# Antibody variants against a DUF1508 domain-containing protein

The target was a DUF1508 domain-containing protein from Pseudonocardiaceae: MAVARFQIYRSSASGVTWRFLSANNRSLGQAVGGFPSVDACARAVAELRESLVNSTPALSRDTQLWSWRLRLGGTDLVVSSRRYHRRVQAQYACRSFLDLVGPAPVAAVEHF

The starting antibody Fv, numbered sequentially along each chain, was: VH: QVQLQESGPGLVKPSQTLSLTCSFSGFSLTTSLTGAGWIRQPSGKGLEWLAYISYSGKTYYNPSLKSRLTISKDTSKNQVSLKITSVTAADTAVYFCARVYLRFGDYWGQGTLVTVSS VL: DIQMTQSTSSLSASVGDRVTITCRASQRISWLLAWYQQKPGKAVKLLIYYAFLLQSGVPSRFSGSGSGTDYTLTISSLQQEDFATYFCQQLYSYPYTFGQGTKLEIK

In silico complex, binder last:
Amino acid sequence: MAVARFQIYRSSASGVTWRFLSANNRSLGQAVGGFPSVDACARAVAELRESLVNSTPALSRDTQLWSWRLRLGGTDLVVSSRRYHRRVQAQYACRSFLDLVGPAPVAAVEHF
Amino acid sequence: QVQLQESGPGLVKPSQTLSLTCSFSGFSLTTSLTGAGWIRQPSGKGLEWLAYISYSGKTYYNPSLKSRLTISKDTSKNQVSLKITSVTAADTAVYFCARVYLRFGDYWGQGTLVTVSS
Amino acid sequence: DIQMTQSTSSLSASVGDRVTITCRASQRISWLLAWYQQKPGKAVKLLIYYAFLLQSGVPSRFSGSGSGTDYTLTISSLQQEDFATYFCQQLYSYPYTFGQGTKLEIK
Repeated sequence: MAVARFQIYRSSASGVTWRFLSANNRSLGQAVGGFPSVDACARAVAELRESLVNSTPALSRDTQLWSWRLRLGGTDLVVSSRRYHRRVQAQYACRSFLDLVGPAPVAAVEHF
Repeated sequence: QVQLQESGPGLVKPSQTLSLTCSFSGFSLTTSLTGAGWIRQPSGKGLEWLAYISYSGKTYYNPSLKSRLTISKDTSKNQVSLKITSVTAADTAVYFCARVYLRFGDYWGQGTLVTVSS
Repeated sequence: DIQMTQSTSSLSASVGDRVTITCRASQRISWLLAWYQQKPGKAVKLLIYYAFLLQSGVPSRFSGSGSGTDYTLTISSLQQEDFATYFCQQLYSYPYTFGQGTKLEIK
């Protein structure tokens, strides 16, 4: 059984980036944009952990769907990987990320 | 299981320094995103946030007590301490320590009563 | 400092009742709010964090809601062990102030 974790991977749209996966491999949250290298992305994950205590959750609605973000100042650090039909679903998804992120390991998927 | 135990002097005379210690078991103060804080409650009154120390050692204080507060931690002993200088009767309260994950006090001790009296 | 106001200092209710406790912040706090339960001689217990997230080990009859300046704690079916004092706390800016508390008593 997998554990909740950050995954560094290559995205066709963003290049090297990270996402946060639940134990059942569902993506909960992800980086905003991409990074020039795996090392740069890993540093960004480490800096995210240091910044979480000062970040603020935000919920937004576009059309009929809800999403969550974590912001530091005016900068988005994490965006939800999914959009939700109900506001309460986005709230619970944000909680799941926050509850799991502190102890979570980092894995990189290279060459696959 | 996470447990917190406050230790303090019980009775302190006015103008002296009040020293409190919180001992943690069931987790380490080196744990990521986890710090410690102190809260007090005078008899029959509400809770007053006093101080917080982050997992990285950054300290934060209630400005209403000016510079009378000092919070510190000793990760080798898994302990956090609070000092309050120049105490008066207004500092009589039950003092709680709490583990803080992100910003929230998720586990608290039972509290220790400190009385400031001549 | 952000002031947290719990407009009701005490509430009387019976086992089985639905109870709502309210908390108002003097400015918007962006869901950075916690609810606590306090019983005499016991460690204070975190119930709700980020205004609506239920702490592990807390019964599902507890829930939190609200936004902006107005927040509520709800107990859907009051149990004997729920008679206690309930405090809110804002965690938006230092100092992280508490409400005065709402004491929930047996009717």

All structures and binding effects here were computed, and only experiments could confirm them.

1. For predicted binding, light-chain p.Phe52Trp was beneficial. In CDR-L2, phenylalanine had rested against target Gln91 alone. Tryptophan kept that contact, added a backbone hydrogen bond to it, and reached the target strand at Pro57, Ala58 and Leu59. Its larger ring probably helped by bridging helix and strand. This variant became the baseline.

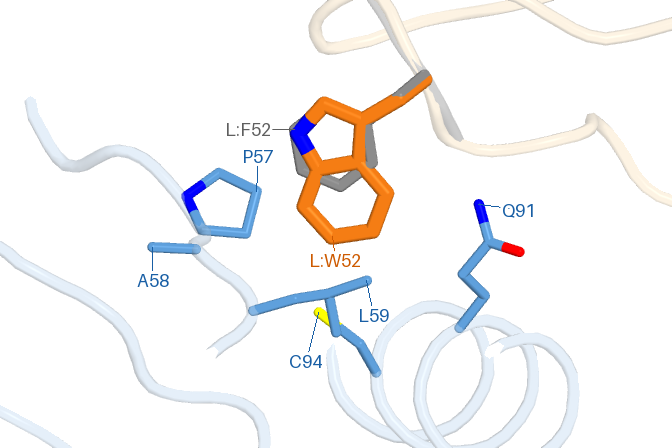
Light-chain p.Phe52Trp, with the old binder laid onto the new pose, shows the old side chain in gray, the new in orange, and target Pro57, Ala58, Leu59 and Gln91 in blue. Each close-up shows one of several predicted models, with close polar atoms joined by dashes; the text counts only contacts that most of the models share.

2. The next change was light-chain p.Tyr50Thr, and the computed outcome was a steep decline. Tyrosine had lain across target Thr56, Pro57 and Leu98, whereas the variant could not be placed reliably on the target. Threonine was presumably too short to cover that surface.

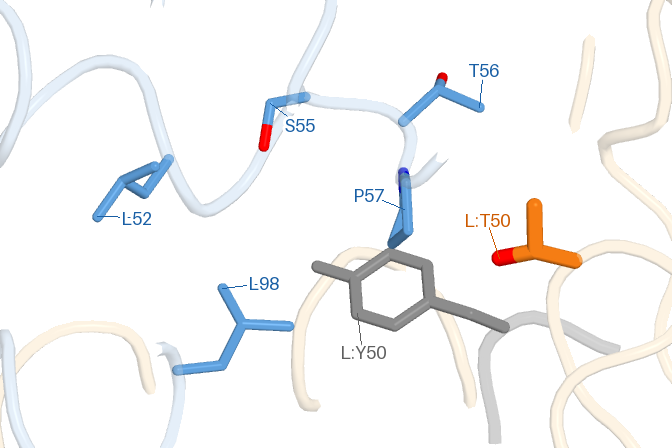
Light-chain p.Tyr50Thr is shown beside target Thr56, Pro57 and Leu98.

3. Given heavy-chain p.Ser32Thr/p.Leu33Ile and light-chain p.Tyr49Phe/p.Ser56Asn, predicted binding dropped sharply. Heavy-chain Leu33 had packed against target Leu52 and Gly102, and light-chain Tyr49 against target Arg95, while both serines had only grazed the target. No dependable complex emerged, and the loss could not be assigned to one change.

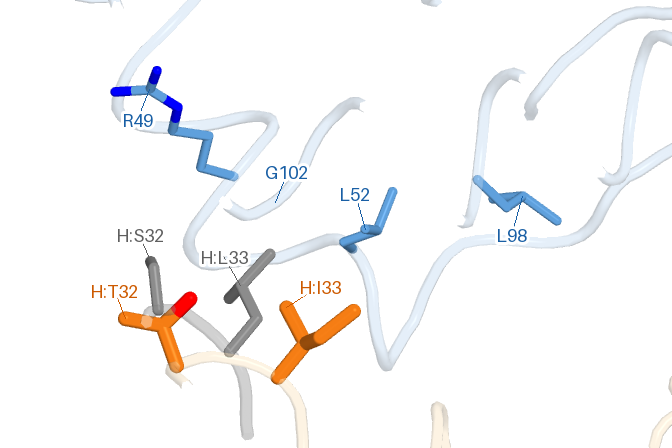
Heavy-chain p.Ser32Thr/p.Leu33Ile is shown near target Arg49, Leu52 and Gly102.

4. For modelled binding, heavy-chain p.Arg103Thr was strongly detrimental. This CDR-H3 arginine had leaned on target Val53 and formed hydrogen bonds to its backbone and to target Asn54. Threonine left the binding mode uncertain, probably because it lacked arginine's reach and multiple hydrogen-bond donors.

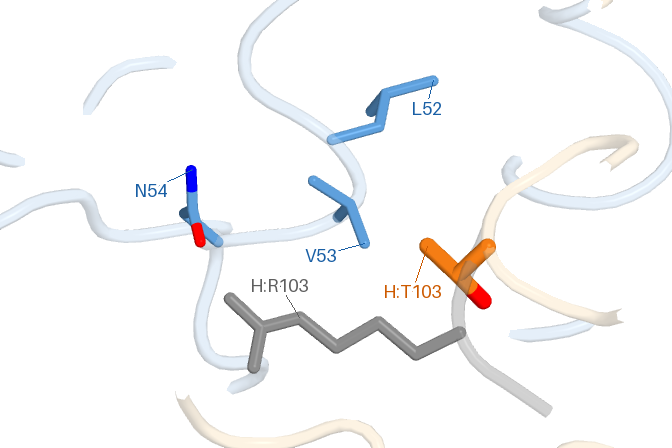
Heavy-chain p.Arg103Thr appears with target Leu52, Val53 and Asn54.

5. The change light-chain p.Ser30Glu was made, and the predicted outcome was a decline. Both side chains merely brushed target Thr56. Elsewhere, light-chain Trp52 lost its packing with target Ala58 and light-chain Leu53 with target Gln91, while heavy-chain Leu33 gained target Arg49. The cost may therefore have come from a shift in how the antibody sat.

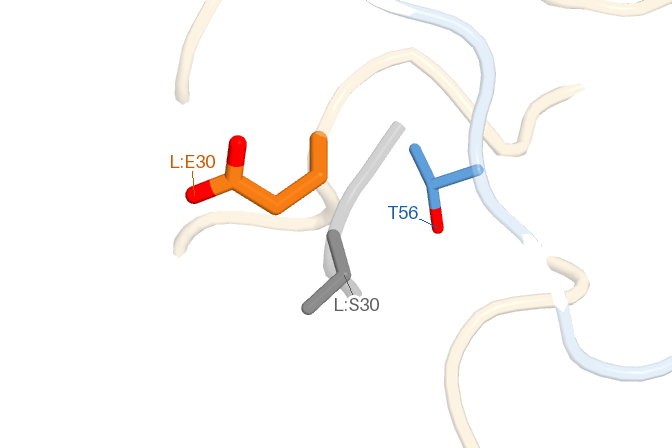
Light-chain p.Ser30Glu is shown beside target Thr56.

6. With heavy-chain p.Leu102Trp, computed binding fell steeply. Leucine had nestled against target Leu52 and Leu98, a hydrophobic patch formed by two helices. Tryptophan gave no trustworthy placement, which suggested that the patch could not accommodate so large a ring.

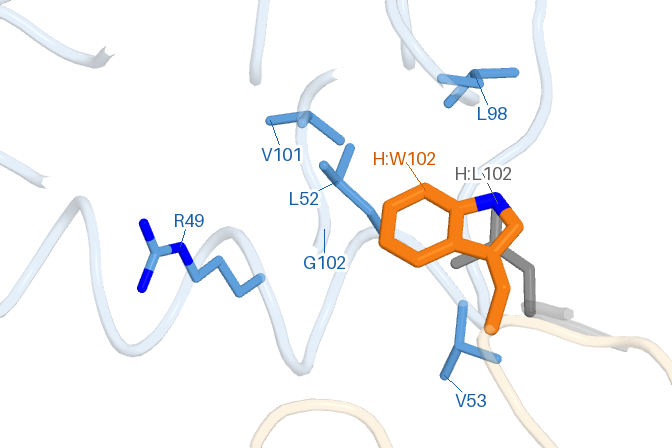
Heavy-chain p.Leu102Trp appears among target Leu52, Val53, Leu98 and Val101.

7. Together, heavy-chain p.Thr34Leu/p.Lys58Ser and light-chain p.Leu32Asn/p.Trp52Phe were predicted to be highly detrimental. Only light-chain Trp52 had made substantial contact, with target Pro57 to Leu59 and Gln91, and the variant's own contacts could not be established. Since the starting design had formed a modelled interface with phenylalanine there, the other changes probably contributed.

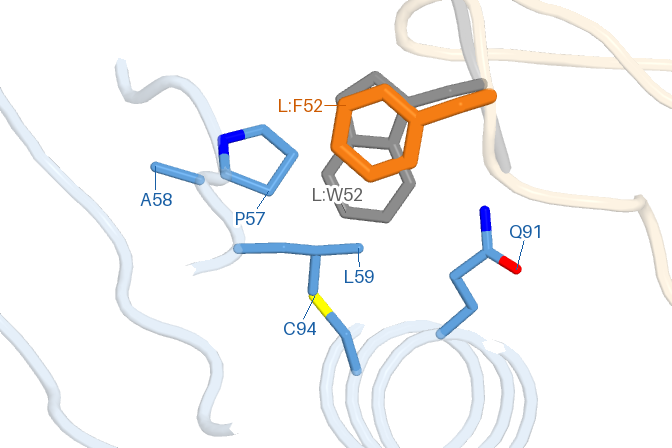
Light-chain p.Trp52Phe is shown with target Pro57, Ala58, Leu59 and Gln91.

8. The next change was light-chain p.Leu32Phe, and the computed outcome was a large improvement. In CDR-L1, leucine had only skimmed target Ser55 and Thr56, but phenylalanine packed against Asn54 and Thr56. A broad, flat ring apparently covered this polar stretch better than a branched side chain. This variant, still carrying light-chain Trp52, became the baseline.

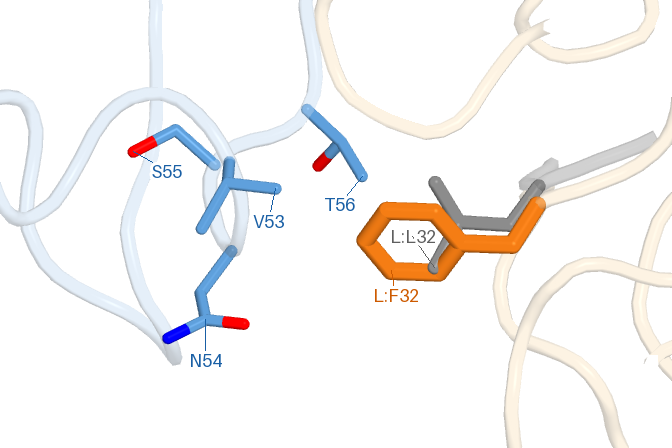
Light-chain p.Leu32Phe appears beside target Asn54, Ser55 and Thr56.

9. Given heavy-chain p.Leu33Gly/p.Leu102Ile and light-chain p.Phe32Leu/p.Trp52Phe, predicted binding dropped greatly. This variant undid both earlier gains and altered two heavy-chain leucines that had contacted target Leu52. No reliable complex was found. Lost packing on both chains was a plausible cause, though the individual effects could not be separated.

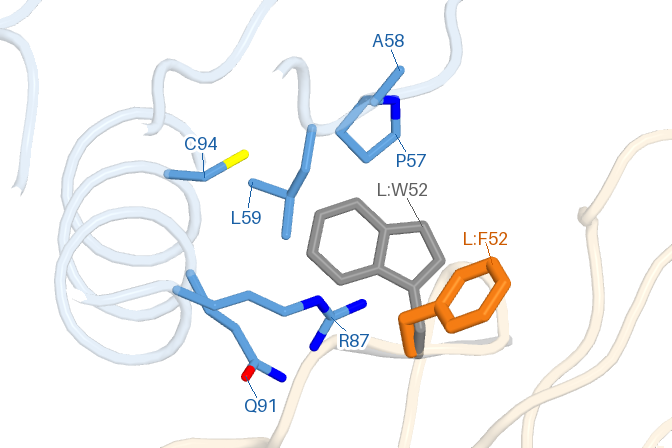
Light-chain p.Trp52Phe is laid onto the baseline pose near target Pro57, Ala58, Leu59 and Gln91.

10. For modelled binding, heavy-chain p.Ser32Pro with light-chain p.Trp31Thr/p.Trp52Phe/p.Gln55Arg was beneficial. Heavy-chain position 32 traded a hydrogen bond to the backbone of target Gly102 for packing against Pro103. Light-chain Thr31 grazed target Thr56, where tryptophan had made no steady contact, and light-chain position 55 still only brushed target Arg95. Light-chain Phe52 kept target Pro57 and Leu59 but gave up Ala58 and Gln91. The new proline contact may have helped, but no variant isolated it. All four changes entered the baseline.

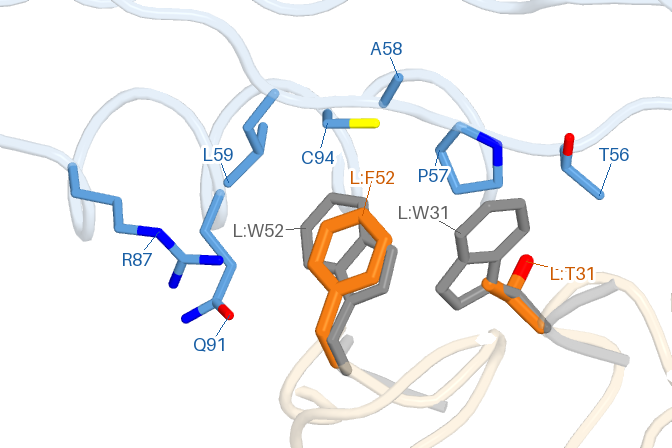
Light-chain p.Trp31Thr/p.Trp52Phe is shown with target Thr56, Pro57, Leu59 and Gln91.

11. The changes heavy-chain p.Leu33Thr/p.Tyr101His/p.Leu102Tyr and light-chain p.Leu53Ser were made, and the predicted outcome was a severe decline. Heavy-chain Tyr101 had packed against target Leu98 and Gly102 and hydrogen-bonded to their backbones. Along with it, three interface leucines gave way to more polar residues, and no credible placement remained. Disrupted hydrophobic packing was a likely contributor.

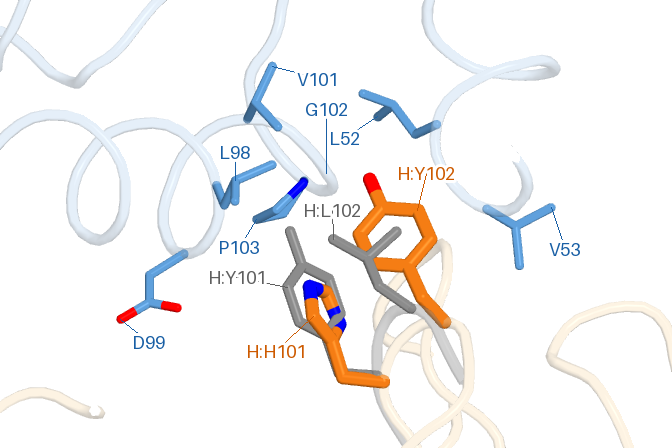
Heavy-chain p.Tyr101His/p.Leu102Tyr is laid onto the baseline pose near target Leu52, Leu98 and Gly102.

12. With heavy-chain p.Arg103Asp and light-chain p.Tyr49Ser/p.Leu53Ile/p.Arg55Asn, computed binding fell sharply. Light-chain Tyr49 had rested on target Arg95 and hydrogen-bonded to Asp99, and heavy-chain Arg103 had engaged target Val53 and Asn54. The new complex was too uncertain to interpret. Variant 4 suggested that losing the heavy-chain arginine could have been enough.

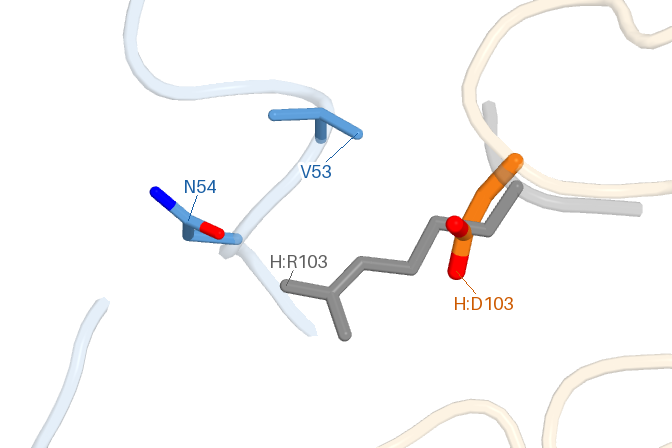
Heavy-chain p.Arg103Asp is laid onto the baseline pose beside target Val53 and Asn54.

13. For predicted binding, light-chain p.Leu53Arg was strongly detrimental. Leucine had sat between strand and helix, against target Pro57, Gln91 and Cys94. With arginine, the antibody had no convincing position on the target. A long, charged side chain probably fitted poorly in that largely nonpolar space.

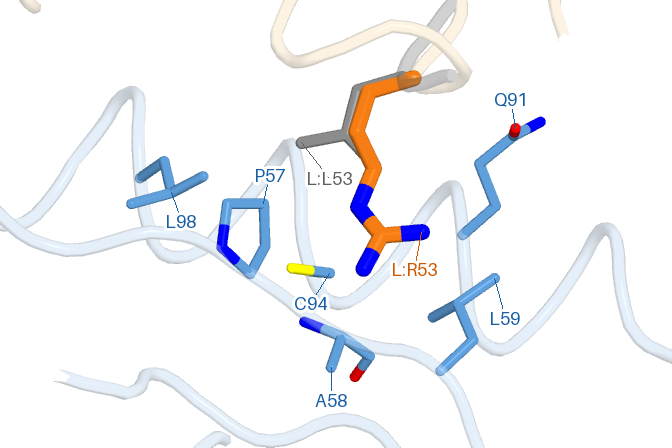
Light-chain p.Leu53Arg is laid onto the baseline pose among target Pro57, Gln91 and Cys94.

14. Next came heavy-chain p.Ala36Val/p.Ser54Asn/p.Lys58Asp/p.Asp106Ser, and the modelled outcome was a decline. None of these positions contacted the target steadily, before or after. Heavy-chain Thr31 replaced Pro32 against target Pro103, and heavy-chain Leu33 lost target Gly102. Meanwhile, heavy-chain Leu102 gained target Leu98, and light-chain Phe52 gained a backbone hydrogen bond to target Gln91. These mixed shifts did not clearly explain the result.

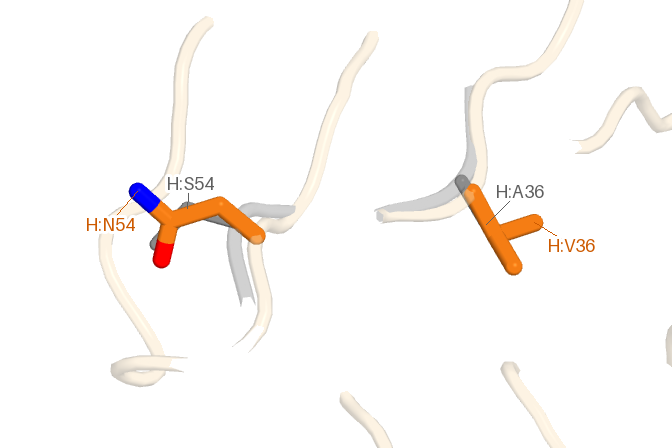
Heavy-chain p.Ala36Val/p.Ser54Asn is shown with no target residue close enough to draw.

15. Given heavy-chain p.Tyr101Gln/p.Leu102Tyr/p.Arg103Tyr and light-chain p.Leu53Phe, predicted binding dropped steeply. The three CDR-H3 residues had together engaged target Leu52 to Asn54, Leu98 and Gly102, and the variant yielded no dependable complex. Single changes at heavy-chain 102 and 103 and light-chain 53 had already been costly, so several causes were plausible.

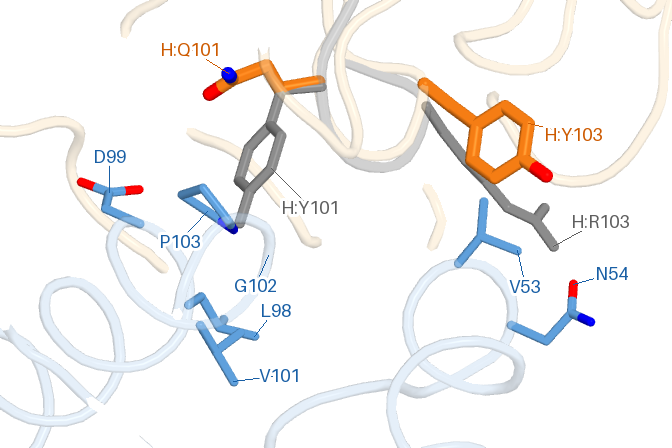
Heavy-chain p.Tyr101Gln/p.Arg103Tyr is laid onto the baseline pose near target Val53, Asn54, Leu98 and Gly102.

16. For computed binding, light-chain p.Ser56Trp was essentially neutral. Serine and tryptophan both lay against target Arg95. The ring apparently had room but found no additional partner, and the baseline kept serine.

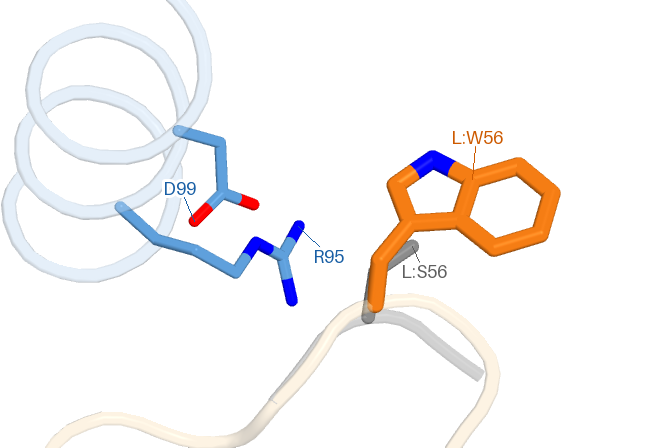
Light-chain p.Ser56Trp appears beside target Arg95 and Asp99.

17. The changes heavy-chain p.Pro32Ala and light-chain p.Thr31Ile/p.Leu33Phe/p.Arg55Gln were made, and predicted binding was about the same. Heavy-chain Ala32 only grazed target Gly102 and Pro103, heavy-chain Tyr101 lost its packing with target Leu98, and light-chain Tyr49 lost its hydrogen bond to target Asp99. In return, light-chain Ile31 settled against target Thr56 and Pro57, and light-chain Tyr50 hydrogen-bonded to the backbone of target Ser55. Gains and losses may have cancelled, and the baseline was retained.

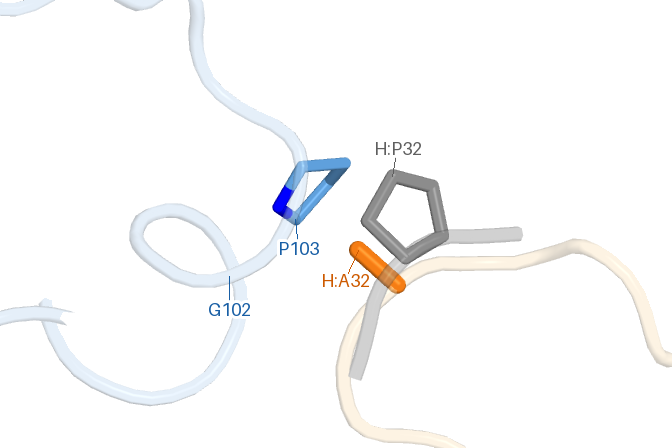
Heavy-chain p.Pro32Ala is shown beside target Gly102 and Pro103.

The best design overall was variant 10, predicted to bind far better than the start. It carried heavy-chain p.Ser32Pro and light-chain p.Trp31Thr/p.Leu32Phe/p.Gln55Arg, with light-chain position 52 back at phenylalanine, and its interface was modelled with confidence.

Its sequence was: VH: QVQLQESGPGLVKPSQTLSLTCSFSGFSLTTPLTGAGWIRQPSGKGLEWLAYISYSGKTYYNPSLKSRLTISKDTSKNQVSLKITSVTAADTAVYFCARVYLRFGDYWGQGTLVTVSS VL: DIQMTQSTSSLSASVGDRVTITCRASQRISTFLAWYQQKPGKAVKLLIYYAFLLRSGVPSRFSGSGSGTDYTLTISSLQQEDFATYFCQQLYSYPYTFGQGTKLEIK

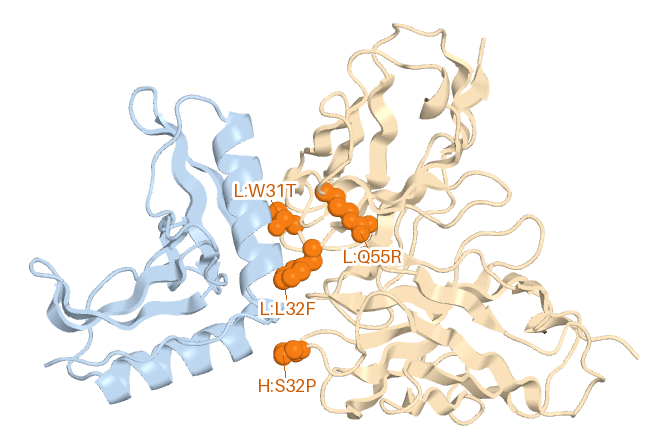
The whole final complex shows the target in pale blue, the binder in pale orange, and side chains that differ from the start as orange spheres.

What did this target want from a binder? On the heavy chain, the predictions favored a CDR-H3 that combined packing with hydrogen bonds to the target backbone. Aromatic Tyr101 engaged target Leu98 and Gly102, a medium-sized aliphatic Leu102 met target Leu52, and the long donor Arg103 reached target Val53 and Asn54. Heavy-chain Pro32 and Leu33 added nonpolar contacts, although these two and Tyr101 were only ever changed in groups.

On the light chain, the predictions favored aromatic rings along target Asn54 to Leu59: Phe32, Tyr50, and phenylalanine or tryptophan at 52, where tryptophan did better in the only isolated comparison. Nonpolar light-chain Leu53 suited the space between strand and helix. Light-chain Tyr49 and the backbone of Leu54 supplied hydrogen bonds to target Asp99 and Arg95, respectively.

The predictions argued against shortening light-chain Tyr50 or heavy-chain Arg103, placing a large ring at heavy-chain 102, or introducing arginine at light-chain 53 or glutamate at light-chain 30. They favored extra bulk where it made additional contact, as at light-chain 32, and were indifferent to it at light-chain 56, where it reached nothing new.